How does a protein grip a helical surface where tyrosine rings and aliphatic side chains lie among glutamates, an arginine and other polar groups? Covering the greasy parts releases water, but covering a charge costs something unless it finds a partner. That is the problem this site on a flavohemoprotein from Ktedonobacterales poses for our binder, a nanobody.

The target, possibly one domain of the protein: MNIALLKESFNMIAPRKEEFAHSFYERLFSYYPQTKHLFAQTDMRRQESSLMATLAVVVAGVERGDSLVPTLNTLGKRHSHYGAAPEHYPLVGGVLLETFHEYLGSQFTPAMQDAWSNAFELISNQMIEGTQKLN

The starting nanobody: QVKLEESGGGLVQAGRSLRLSCAASEHLSKSKAVGWFRQAPGKERESVAVILTKVNITSYADSVKGRFTISRDNAKKTLYLQMNSLKPEDTAVYYCAAIRFKYGIEQSWGQGTQVTVSS

Predicted starting complex, target first:
């Protein structure tokens, strides 16, 4: 996982994180309208802030070498309780990458896209593991 | 605003194939996403297959993975959906869509084409 590229690209987004998060959910619901029902009872301003806080925690934890396993397992269990399923996480990852491209343009390099793709795969797998493991 | 026109729907026996076409008035790469969506009676519209054009990522609904293939011909400004091994559950109106962001979301939809799969 390329920590420097994750940090660099996230820092470029951070000054506009509210716009970024809002655009992400607009894209998600437009491209994948079947995902809307997962958020029917959700305060979307809070959800947008929670997305950006989660990304910040992941980037900071990866930079420090912290284990994110307990955090991601707990997050996965909560999302499963609200009806999120394994097939939703790849959609989230794709839309996040597109939203990065929107906000960074040519500054979002193929290497940065690869770094975030690997990070999203790891995050998604750990969240799914938290919903499925008994031990 | 891009104009979209679907064709290729119809009545077909389960297990058979159909190919849907969507002719666009503009180059497909001008949209952030292009794809096929469907709505069965009494159900909400869902994405079937979507291409995110900038990041070149294609996604499929789990119910159609391995059976349906989205493709595009940029020279002809045409989007395709190859539907193999059709099931009665695939019965729906199928819509081609192009989604752009200019000053907010701009969605362009075709009129829809009916696909009916008999058992």
């Amino acid at each position: 996982m390329n920590i420097a590229l994750l940090k660099e690209s996230f820092n470029m987004i951070a000054p506009r994180k509210e716009e970024f998060a809002h655009s992400f959910y607009e894209r998600l619901f437009s491209y994948y309208p079947q995902t809307k029902h997962l958020f029917a009872q959700t305060d979307m301003r809070r959800q947008e802030s929670s997305l950006m806080a989660t990304l910040a925690v992941v980037v900071a934890g990866v930079e420090r070498g912290d284990s994110l396993v307990p955090t991601l397992n707990t997050l996965g269990k909560r999302h499963s309780h609200y009806g999120a399923a394994p097939e939703h996480y790849p959609l989230v990852g794709g839309v996040l990458l597109e939203t990065f491209h929107e906000y960074l343009g040519s500054q979002f390099t193929p290497a940065m896209q690869d770094a975030w793709s690997n990070a999203f795969e790891l995050i998604s797998n750990q969240m799914i593991e938290g919903t499925q493991k008994l031990n | 605003q891009v104009k979209l026109e679907e064709s290729g729907g119809g009545l077909v026996q389960a297990g058979r194939s159909l190919r849907l076409s969507c002719a666009a008035s503009e180059h497909l790469s001008k949209s952030k996403a292009v794809g096929w969506f469907r709505q069965a009676p009494g159900k909400e519209r869902e994405s079937v297959a979507v291409i995110l054009t900038k990041v070149n990522i294609t996604s499929y609904a789990d119910s159609v993975k391995g059976r349906f293939t989205i493709s595009r011909d940029n020279a002809k400004k045409t989007l395709y959906l190859q539907m193999n091994s059709l099931k009665p559950e695939d019965t729906a109106v199928y819509y081609c869509a192009a989604i752009r962001f200019k000053y907010g979301i701009e969605q362009s939809w075709g009129q829809g084409t009916q696909v009916t799969v008999s058992s």

Numbering runs sequentially along each chain, not by an antibody scheme. Every structure and verdict here is computed, reflecting the predicted quality of the interface with no experiment behind it. We compare each candidate with the template, the best design so far.

We begin with K54H, I99T and F101Q together. The binder's Lys54, in CDR2, rests on target His101. In CDR3, Ile99 touches target Ser30 and Tyr31, and Phe101 touches Arg27 and Tyr31. The combination is predicted to be neutral. His54 keeps His101, Thr99 keeps Tyr31, and Gln101 hydrogen-bonds to Arg27 while touching target Glu102. Polar contacts may offset lost packing, and the template stays.

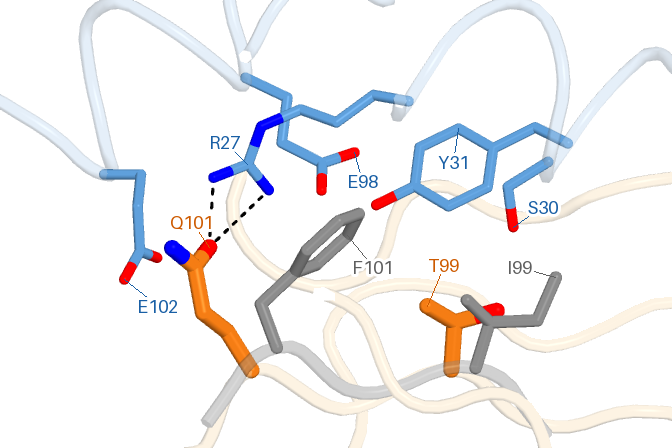
F101Q and I99T near target Arg27, Ser30, Tyr31 and Glu102, with old side chains gray, new ones orange and target residues blue. Here and below, any dashes link polar atoms that lie close in one sampled model; the description keeps to bonds found in a majority of the models.

Next is V55T, in CDR2, where valine nestles among target Leu97, Glu98, His101 and Gln113. This is predicted to be strongly deleterious, and no reliable complex emerges. Threonine has almost the shape of valine, so the likely cost is putting a hydroxyl where a methyl was sheltered from water.

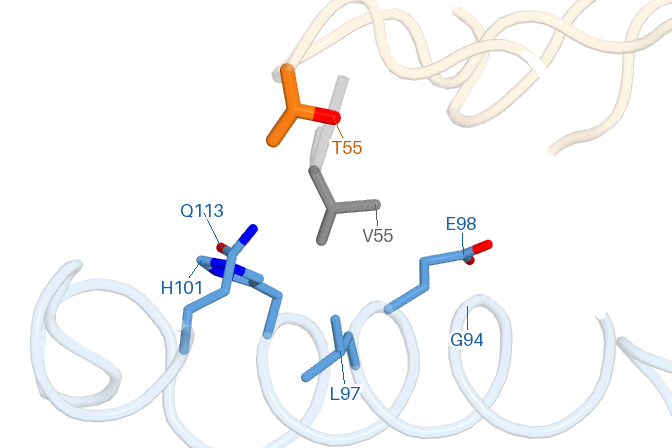
V55T laid onto the template's pose, among target Leu97, Glu98, His101 and Gln113.

Now take L52G, K54R and F101L. Leu52, also in CDR2, lies against target Tyr31 and Gly94, while Lys54 meets His101 and Phe101 meets Arg27 and Tyr31. The prediction is strongly deleterious, with no convincing placement of the nanobody. Glycine could leave a cavity, but we cannot separate the three edits.

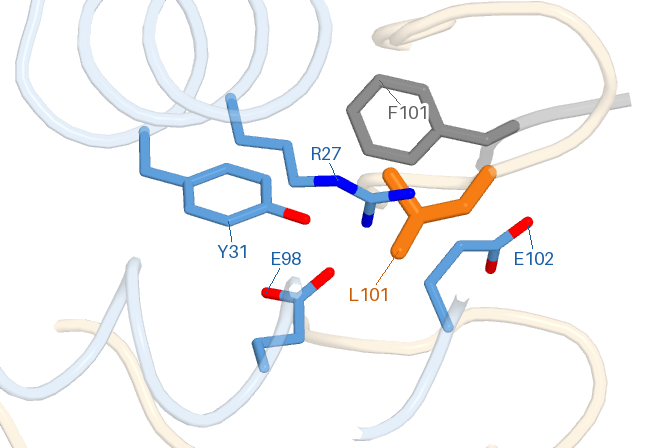
F101L laid onto the template's pose, beside target Arg27 and Tyr31.

What about L52I alone, which rearranges the side chain facing target Tyr31 and Gly94? It is predicted to be neutral, and we keep leucine. Isoleucine holds both contacts and adds target Val95 and Glu98, while the binder's Val55 loses Glu98. A side chain of equal size seems to do an equivalent job.

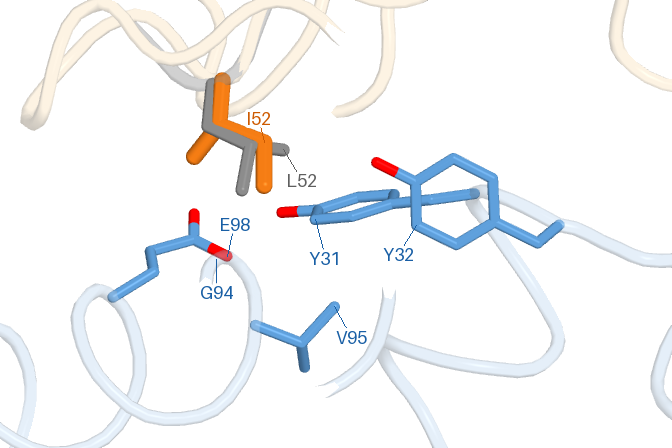
L52I with target Tyr31, Gly94, Val95 and Glu98.

I105E changes a CDR3 residue that leans on target Glu26 and Ser30. The predicted effect is neutral, so the template stands. The glutamate finds no lasting partner, and the binder's Phe101 trades target Tyr31 for Glu26. The isoleucine's packing apparently contributes little.

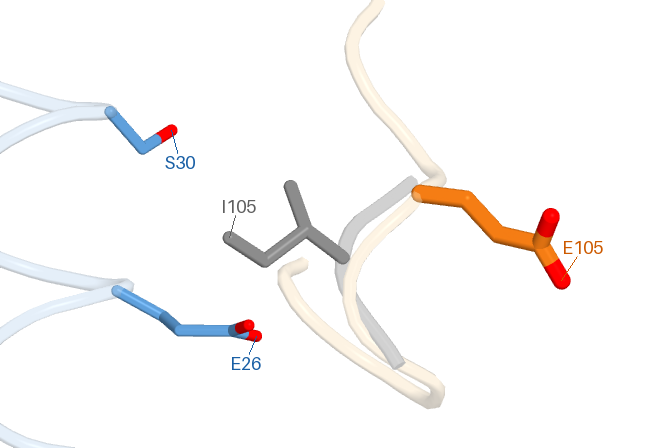
I105E near target Glu26 and Ser30.

With L52Y, a phenol replaces the leucine against target Tyr31 and Gly94. This candidate is predicted to be severely deleterious. There is no trustworthy pose to inspect, but a glycine lets its neighbor come close to the helix backbone, and tyrosine may be too long for that space.

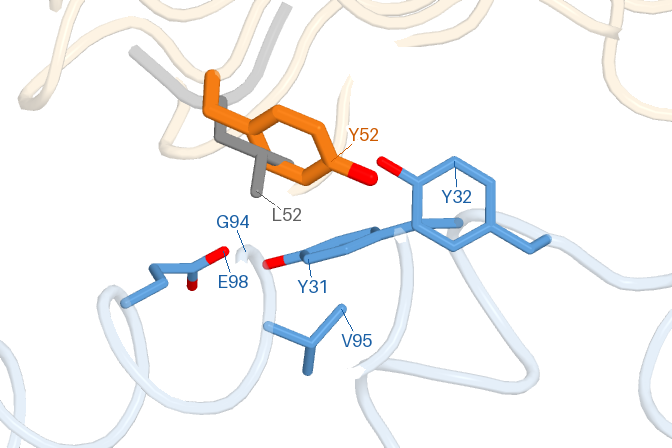
L52Y laid onto the template's pose, with target Tyr31, Tyr32, Gly94 and Val95.

Another candidate combines L52F, V55E and I105L. On the target, Leu52 touches Tyr31 and Gly94, Val55 the patch around Glu98, and Ile105 both Glu26 and Ser30. Together the edits are predicted to be strongly deleterious, leaving the binding mode unresolved. Crowding at 52 and repulsion between the new glutamate and Glu98 are both plausible, though neither is isolated.

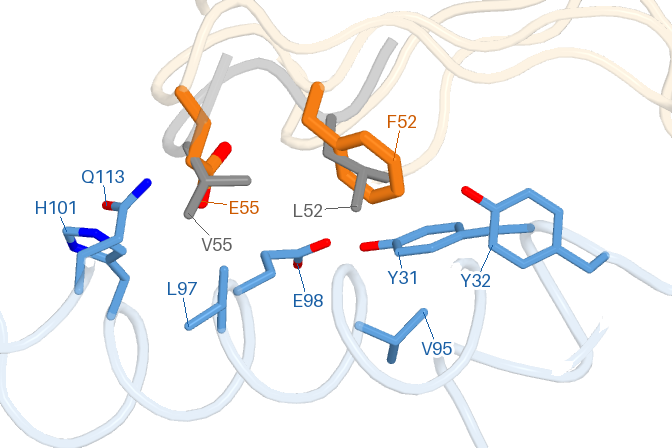
L52F and V55E laid onto the template's pose, near target Tyr31, Leu97, Glu98 and His101.

Consider A33H, L52I and I105V. Ala33, in CDR1, shares target Tyr31 with Leu52, and Ile105 lies on target Glu26 and Ser30. The set is predicted to be highly deleterious, and no dependable complex forms. Since L52I was tolerated alone, as was a different edit at 105, suspicion falls on histidine crowding Tyr31, although the combination could be responsible.

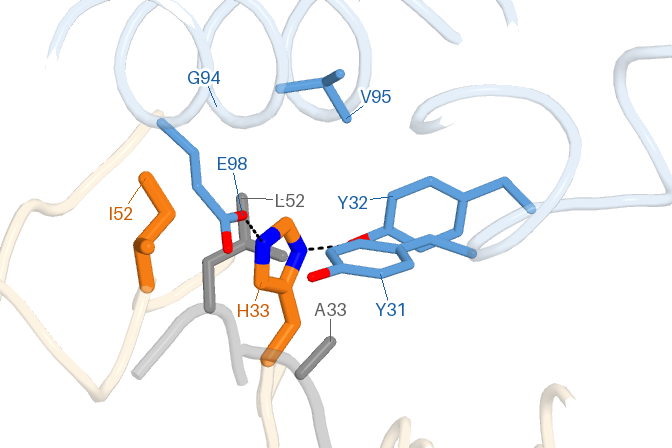
L52I and A33H with target Tyr31, Tyr32 and Glu98.

L52R brings a positive charge to the leucine's place by target Tyr31 and Gly94. It comes out as strongly deleterious in the prediction, without a credible pose. Target Glu98 is nearby, but any attraction presumably fails to pay for fitting in so long a charged side chain.

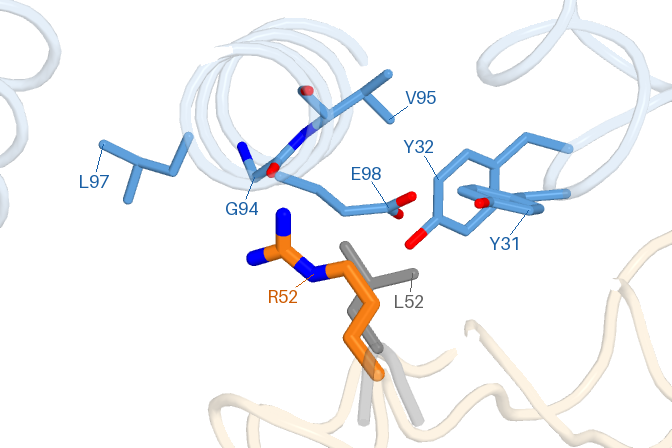
L52R laid onto the template's pose, among target Tyr31, Gly94, Val95 and Glu98.

In CDR1, K32N replaces a lysine that forms a salt bridge with target Glu102. The edit is predicted to be beneficial, and this candidate becomes the template. Asn32 hydrogen-bonds to target Glu98, while in CDR3, Phe101 gains target Glu26 and Ile105 loses Ser30. The gain may owe as much to removing lysine as to the new bond, since an exposed salt bridge often scarcely repays the cost of immobilizing and desolvating its partners.

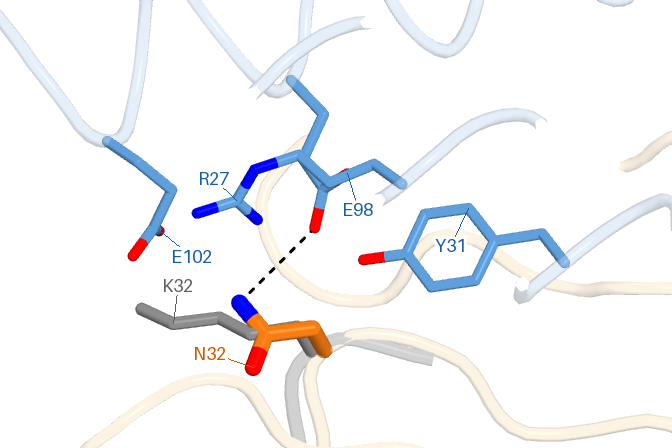
K32N with target Arg27, Tyr31, Glu98 and Glu102.

With Asn32 in place, we come to S59V. This CDR2 serine both touches and hydrogen-bonds to target Tyr32. The change is predicted to be deleterious. Valine still meets Tyr32 and also reaches target Leu91, but the hydrogen bond is gone, and the extra packing apparently cannot replace it.

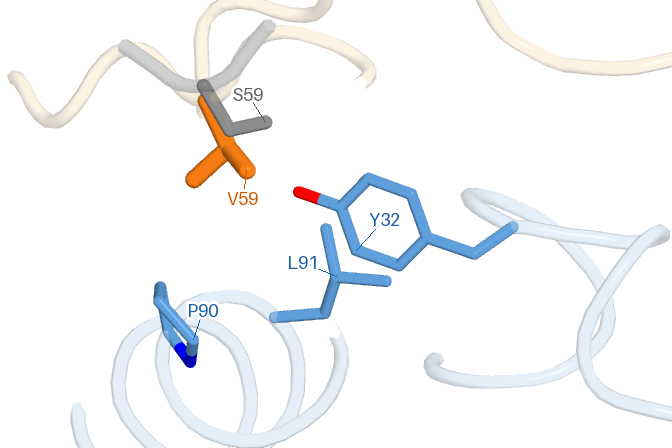
S59V beside target Tyr32, Pro90 and Leu91.

N32R, L52Y and I99R arrive together, altering the binder's bond to target Glu98 and its packing against Tyr31, Gly94 and Ser30. They are predicted to be severely deleterious, with no settled placement on the target. L52Y did similar damage alone and may suffice here, so we learn little about the arginines.

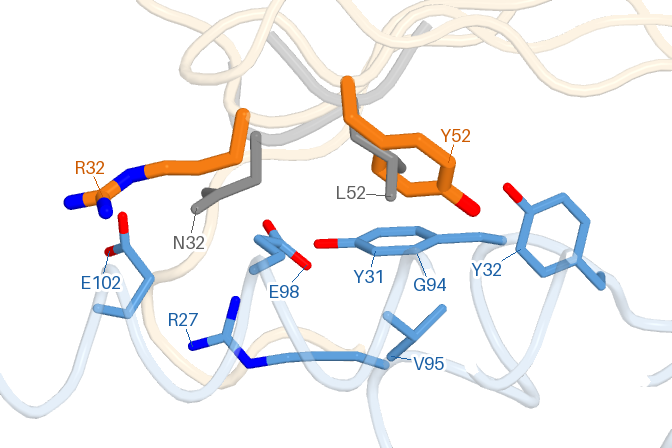
L52Y and N32R laid onto the template's pose, near target Tyr31, Gly94, Glu98 and Glu102.

V55I adds a carbon to the valine, which in this template touches target Glu98, His101 and Gln113, with a backbone hydrogen bond to Gln113. The prediction is neutral, and valine stays. Isoleucine packs against all three plus Leu97, while the binder's Asn32 loses its bond to Glu98. Set beside threonine, this suggests that nonpolar character matters more here than exact size.

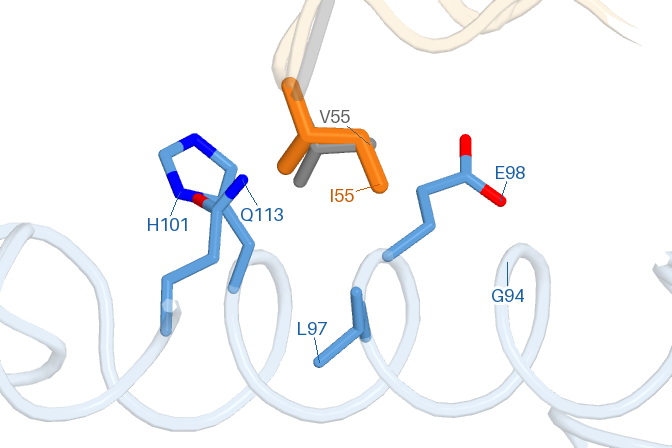
V55I among target Leu97, Glu98, His101 and Gln113.

L52H puts an imidazole where leucine meets target Tyr31 and Gly94. It is predicted to be neutral and is not carried forward. Histidine keeps those contacts, adds target Tyr32 and Val95, and hydrogen-bonds to Tyr32 and Glu98, as Asn32 lets go of Glu98. The compact ring probably fits, with its hydrogen bonds paying for the burial of polar atoms.

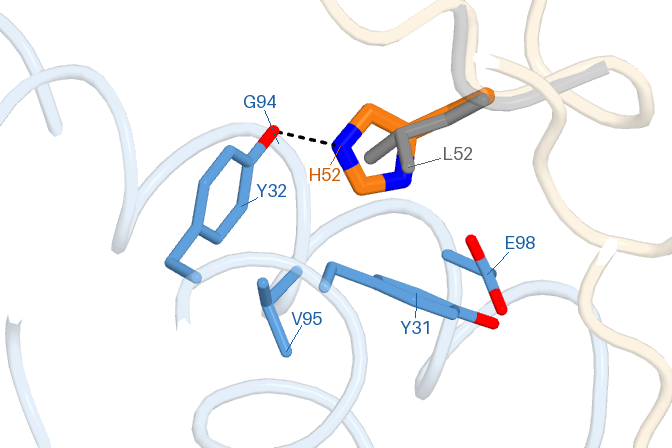
L52H with target Tyr31, Tyr32, Gly94, Val95 and Glu98.

Now we have I57F, I99S and Y103G. Ile57 in CDR2 touches target Leu97, Ile99 touches Ser30 and Tyr31, and Tyr103 in CDR3 has no stable partner on the target. The trio is predicted to be beneficial, and all three edits enter the template. Phe57 lies on target Pro90 and Gly94, Ser99 retains Tyr31, and Gly103 remains unengaged. The binder's Ile105 gains a backbone hydrogen bond to Glu26, while Asn32 loses its bond, which therefore looks dispensable. The new ring may cover the helix better, or CDR3 may settle more comfortably, but no single edit can take the credit.

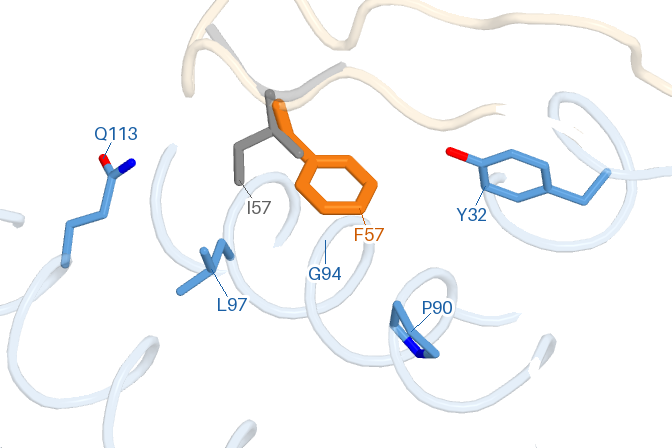
I57F near target Pro90, Gly94 and Leu97.

On this template, L52S exchanges a leucine that touches target Tyr31, Gly94 and Val95. The edit is predicted to be strongly deleterious. Serine hydrogen-bonds to target Glu98 but gives up the leucine's packing, and the binder's Ile105 loses Tyr31. A hydrogen bond seems a poor substitute for filling this space.

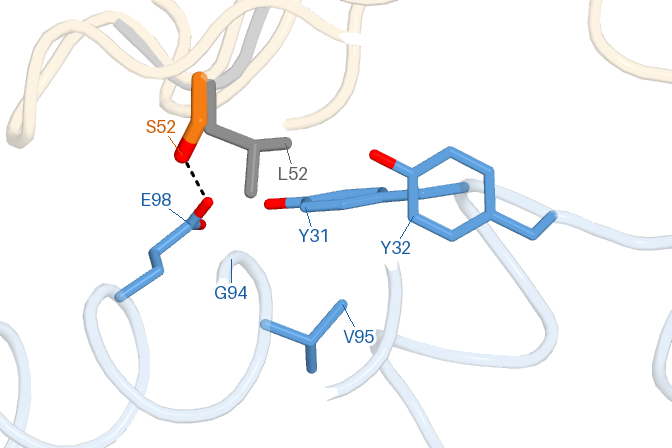
L52S with target Tyr31, Gly94, Val95 and Glu98.

The best design overall thus carries K32N, I57F, I99S and Y103G. It is predicted to be far better than the start, with a confidently modelled interface.

Its sequence: QVKLEESGGGLVQAGRSLRLSCAASEHLSKSNAVGWFRQAPGKERESVAVILTKVNFTSYADSVKGRFTISRDNAKKTLYLQMNSLKPEDTAVYYCAASRFKGGIEQSWGQGTQVTVSS

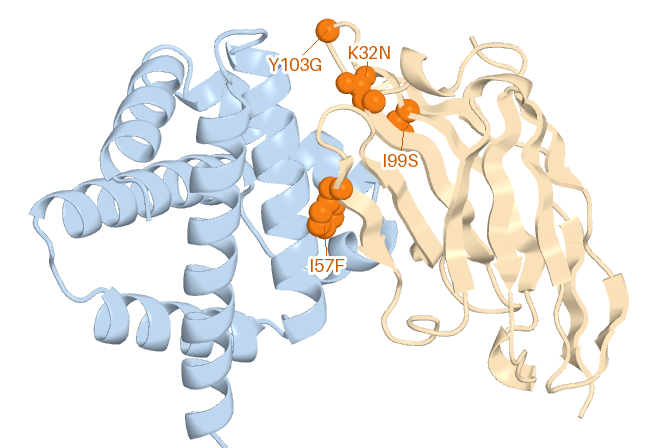
The whole final complex, with the target pale blue, the binder pale orange and the side chains that differ from the start as orange spheres.

So what does this target want? The predictions favor a binder that covers its Tyr31, Tyr32 and the helix around Gly94, largely through CDR2. Binder position 52 needs a medium-sized side chain that packs: leucine, isoleucine or histidine. Position 55 favors nonpolar valine or isoleucine, and position 59 a serine that bonds to target Tyr32. Framework residues Phe37, Glu46 and Ser47 meet target Tyr31, Pro33 and Gln34, though their importance is untested.

The predictions also favor asparagine over lysine at binder position 32, and Phe57, Ser99 and Gly103 as a set, while positions 54, 101 and 105 accept some variation. They argue against tyrosine, arginine or serine at 52, a polar side chain at 55, valine at 59 and, less certainly, added bulk at 33.